A protein surface that mixes charged side chains with nonpolar ones poses a chemical problem: a binder has to bury the greasy parts while giving the polar groups partners to replace the water they lose. Here that surface belonged to a nuclease from Deinococcus cellulosilyticus, possibly just one domain of it, and the binder was a 122-residue nanobody. All structures and binding effects below were model predictions, and experiments might show something different.

Target sequence: MQASSVMVFPSESDVPFSWFVSSLHRLPDAATFARSTGHAGEAAIRLNFDAFFDRHTQIQPWMDEGQQAFASRMQHLREVFQKHSQKLAVYRVGEIQVHIYIVAVVQGRVVGLETLSIET

Starting nanobody: QVQLVESGGGSVQAGGSLRLSCAASGSIEPFRVMGWYRQAPGKQRELVAAISRSGRTLYADFVKGRFTISRDNAKNTVYLQMNSLKPEDTAVYYCKAYLIPSDDDLFGDSYWGQGTQVTVSS

Numbering ran sequentially along each chain, without an antibody scheme. Initially, the nanobody's second binding loop, CDR2, gathered around target Glu95 and Ile96, while its third, CDR3, stretched from target Thr120 to the helical residues Phe52, Arg55, His56 and Phe70. Each mutant was made from, and compared with, the best nanobody so far, called the template.

For p.Phe107Leu, the predicted result was a loss of binding relative to the template. The CDR3 phenylalanine had rested against target Phe70, whereas leucine lay against target His56 and made a backbone hydrogen bond with Arg55. Contacts with target Glu119 and Thr120 also thinned, suggesting that the ring had helped position the whole loop.

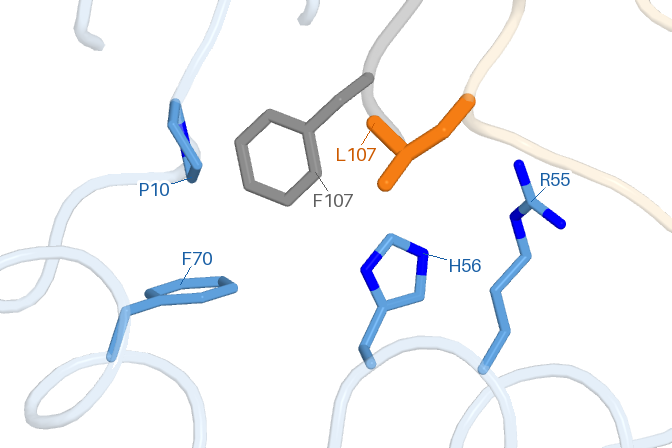
The p.Phe107Leu substitution, with the old side chain gray, the new one orange, and target residues including Arg55, His56 and Phe70 blue. In every panel, a dashed line is a polar contact in that particular model; some don't hold up in repeat predictions, and the text doesn't count them.

In the p.Arg56Phe mutant, the modelled hold on the target was far weaker. The CDR2 arginine had lain against target Glu95, and the mutant could not be placed reliably. Removing a positive charge beside a carboxylate was a plausible cause.

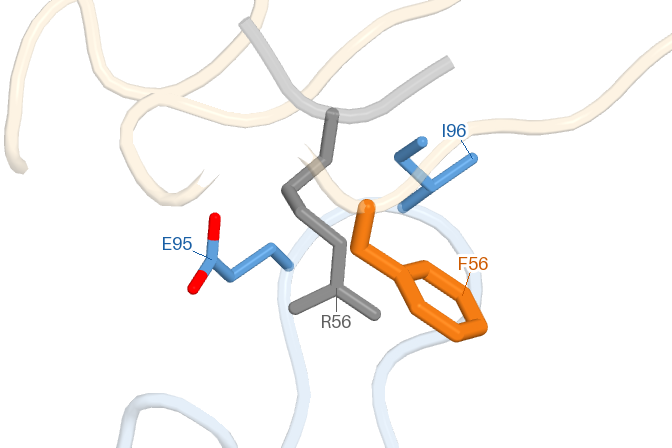
The p.Arg56Phe substitution with target Glu95 and Ile96.

Here p.Ile28Asp+p.Pro101Leu+p.Asp104Tyr raised predicted binding, and the mutant became the template. Binder positions 28 (CDR1) and 101 (CDR3) had no lasting target contact before or after. At CDR3 position 104, tyrosine kept aspartate's contacts with target Ala51, Phe52 and His56, left Arg55, reached Leu47 and hydrogen-bonded to the Asn48 backbone. A ring with a polar tip plausibly suited this partly nonpolar patch, although no substitution could be credited alone.

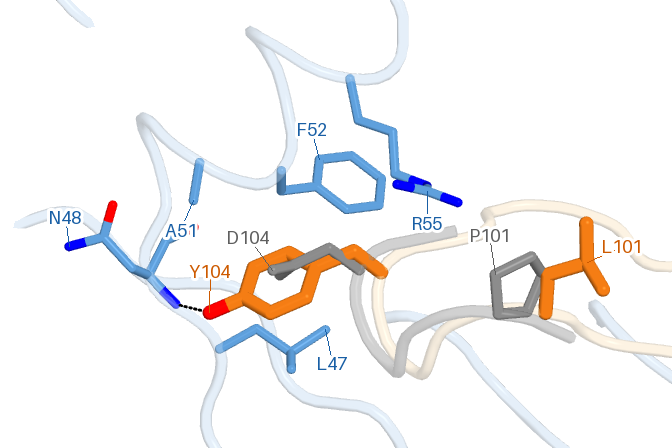
The p.Pro101Leu and p.Asp104Tyr substitutions with target Leu47, Asn48, Ala51, Phe52 and Arg55.

Across CDR2 and CDR3, p.Arg56Ala+p.Ser102Asp+p.Leu106Tyr strongly disfavored computed binding. Alanine gave up the salt bridge to target Glu95 and the hydrogen bond to the Gly41 backbone that arginine made in this template. Binder Asp102 paired with target Arg55, but binder Asp105 lost that same partner. Tyrosine at 106 reached target Phe9 while leaving Phe52, His56 and Phe70. Either loop could have been responsible.

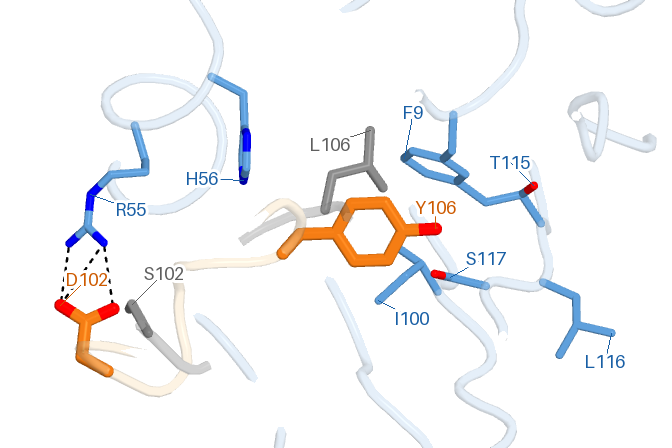
The p.Ser102Asp and p.Leu106Tyr substitutions with target Phe9, Arg55, His56, Ile100 and Ser117.

When binding was computed for p.Asp105Phe, the result was a large loss. This CDR3 position kept its backbone hydrogen bond with target Arg92, but its salt bridge to target Arg55 became a simple packing contact. A ring was apparently a poor replacement for a complementary charge.

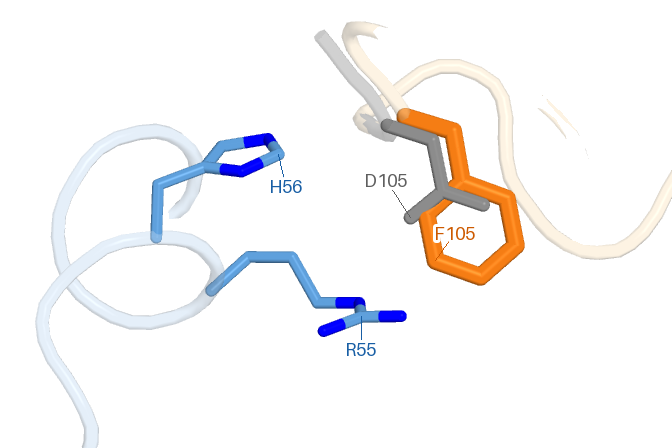
The p.Asp105Phe substitution with target Arg55 and His56.

With p.Tyr98Phe, the predicted hold was stronger, and the substitution joined the template. The CDR3 tyrosine had leaned on target Ile118, while phenylalanine only grazed target Glu119 and Thr120, which hardly explained the gain. Elsewhere, binder Val33 met target Thr120, binder Ala50 met target Ile96, and binder Asp103 gained a backbone hydrogen bond with target Arg92. Removing the hydroxyl may have let the surfaces settle together.

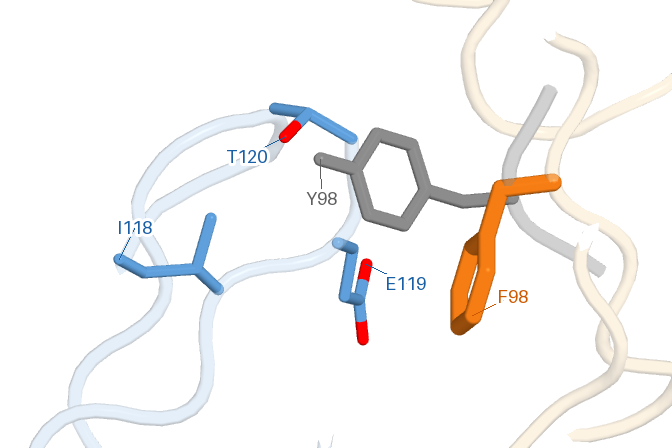
The p.Tyr98Phe substitution with target Ile118, Glu119 and Thr120.

Here p.Ser52Gly lowered modelled binding. The CDR2 serine had hydrogen-bonded to target Glu95 and touched Ile96, and glycine scarcely reached either. Neighboring binder residues gained backbone hydrogen bonds with that glutamate, but binder Arg56 lost its salt bridge. The small hydroxyl side chain probably helped organize the loop around the charge.

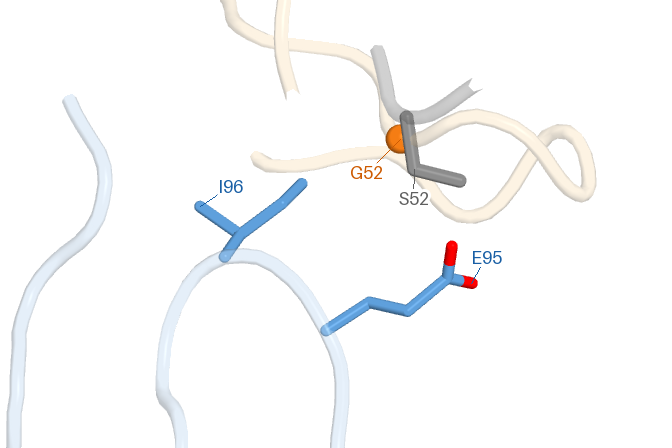
The p.Ser52Gly substitution with target Glu95 and Ile96.

Within CDR1 and CDR3, p.Val33Thr+p.Tyr104Asp+p.Leu106Phe was predicted to disfavor binding greatly. Threonine traded contacts with target Ile96 and Thr120 for a hydrogen bond to Glu119. Aspartate paired with target Arg55 but abandoned Asn48, Ala51 and Phe52. Phenylalanine spread onto target Phe9, Leu47, Arg92 and Val98 while leaving Phe70. The effects could not be separated, but new salt bridges and wider contacts evidently did not guarantee a better design.

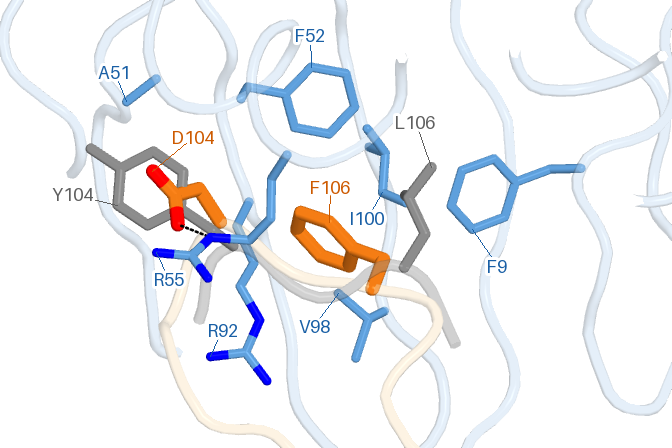
The p.Tyr104Asp and p.Leu106Phe substitutions with target Phe9, Phe52, Arg55, Arg92 and Ile100.

For p.Ser54Lys, the binding prediction was a loss against the template. The CDR2 serine had hydrogen-bonded to target Glu95, whereas lysine merely brushed that residue and target Ala43. Despite its attractive charge, lysine formed no salt bridge, perhaps being too long for so close a partner.

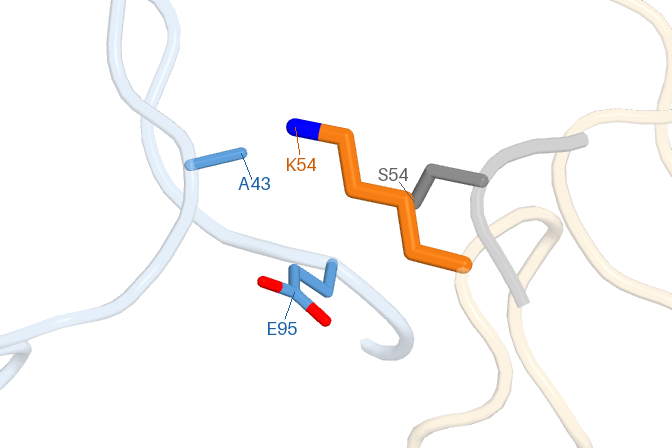
The p.Ser54Lys substitution with target Ala43 and Glu95.

In the p.Lys96Arg mutant, the computed grip was much weaker. At the base of CDR3, lysine had nestled against target Thr120 and hydrogen-bonded to its backbone. Arginine kept that bond and added a salt bridge to target Glu12, but neither it nor binder Val33 retained the packing against the threonine. Its broader head may have fitted poorly, even with the charge conserved.

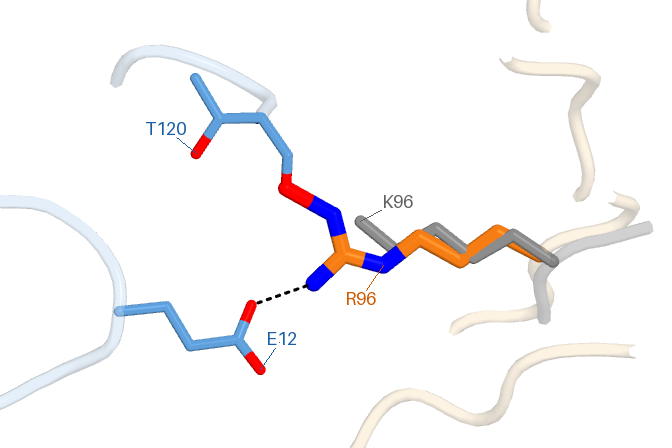
The p.Lys96Arg substitution with target Glu12 and Thr120.

Here p.Thr57Trp reduced predicted binding. Both CDR2 side chains only skimmed target Ile96, so the local contacts explained little. The bulky ring may have acted indirectly, since binder Val33, Arg56 and Asp103 lost interactions with target Thr120, Glu95 and Arg92, respectively.

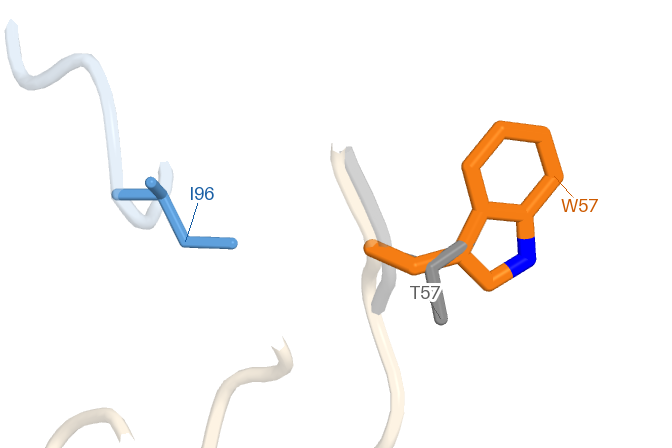
The p.Thr57Trp substitution with target Ile96.

Within CDR3, p.Phe98Arg+p.Ile100Ala+p.Leu106Ile heavily disfavored modelled binding. Arginine found a salt bridge with target Glu12, and alanine lost a faint contact with target Arg92. Leucine at 106 had fitted among target Phe52, His56, Phe70 and Ile100, of which isoleucine kept only His56. Branching closer to the backbone may have spoiled that fit, though the other substitutions could have contributed, and binder Arg56 also lost its polar bonds.

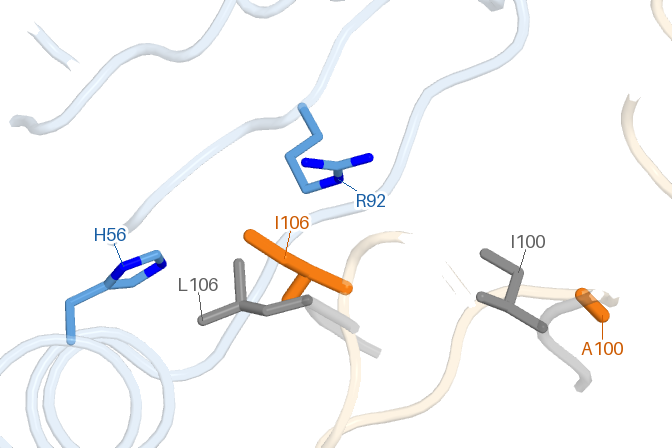
The p.Ile100Ala and p.Leu106Ile substitutions with target His56 and Arg92, the template overlaid on the mutant's pose.

Binding computed for p.Ser102Tyr+p.Asp103Ala+p.Tyr104Leu showed a large loss. In the template's CDR3, Ser102 had been peripheral, Asp103 had engaged target Ile45 and Arg92, and binder Tyr104 had covered target Leu47, Ala51 and Phe52. No trustworthy arrangement emerged for the mutant, leaving the contribution of each substitution unresolved.

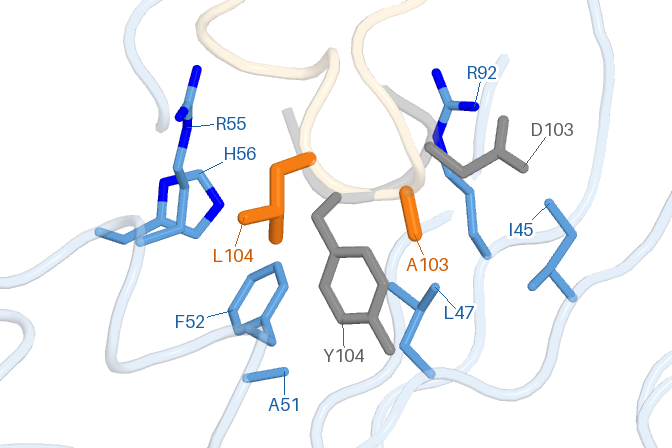
The p.Asp103Ala and p.Tyr104Leu substitutions with target Ile45, Leu47, Ala51, Phe52 and Arg92.

With p.Phe107Ile, the expected hold on the target was weaker. Isoleucine kept this CDR3 position against target Phe70 but exchanged Phe9 for Val15, and contacts elsewhere with target Arg92 and Thr120 lapsed. As leucine had also fallen short, this aromatic patch seemed to prefer a flat ring to a branched nonpolar side chain.

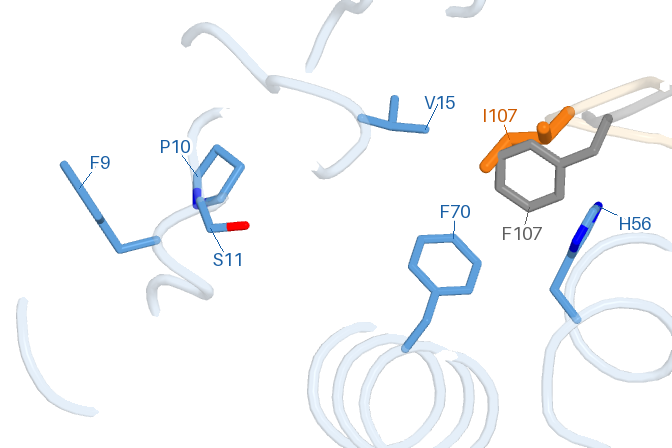
The p.Phe107Ile substitution with target Phe9, Val15, His56 and Phe70.

Here p.Ser52Arg+p.Arg56Tyr+p.Ser110Tyr sharply lowered predicted binding. Binder Ser52 and Arg56 had both held target Glu95, while Ser110 in CDR3 had no stable partner. The mutant's placement was too uncertain to read, but an arginine at 52 evidently did not rescue this combination.

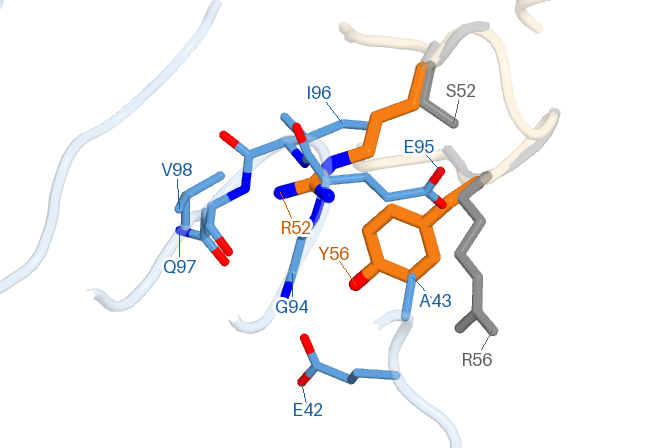
The p.Ser52Arg and p.Arg56Tyr substitutions with target Glu42, Glu95, Ile96 and Gln97, the mutant overlaid on the template's pose.

The best design overall carried p.Ile28Asp+p.Tyr98Phe+p.Pro101Leu+p.Asp104Tyr. It was predicted to bind far better than the starting nanobody, and its interface was modelled with confidence.

Final nanobody: QVQLVESGGGSVQAGGSLRLSCAASGSDEPFRVMGWYRQAPGKQRELVAAISRSGRTLYADFVKGRFTISRDNAKNTVYLQMNSLKPEDTAVYYCKAFLILSDYDLFGDSYWGQGTQVTVSS

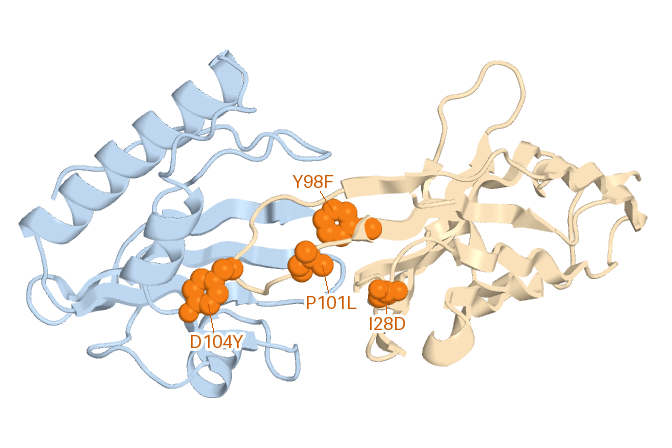
The whole final complex, with the target pale blue, the binder pale orange and side chains that differ from the start as orange spheres.

The predictions favored a CDR3 that matched both the nonpolar and the charged parts of the site. That meant an aspartate at binder position 105 facing target Arg55, and a phenylalanine at 107 against target Phe9 and Phe70. Tyrosine at 104 and leucine at 106 covered the patch around target Phe52, although neither was tested alone. At the loop's base, near target Thr120, lysine was preferred to arginine at 96 and phenylalanine to tyrosine at 98.

In CDR2, the predictions favored surrounding target Glu95 with small hydrogen-bond donors at binder positions 52 and 54 and an arginine at 56, while binder Val33, Ala50 and Leu58 supplied nonpolar cover for target Ile96. They argued against replacing the charged residues at 56 or 105 with rings, adding bulk at 54 or 57, or giving up established packing in exchange for a new salt bridge.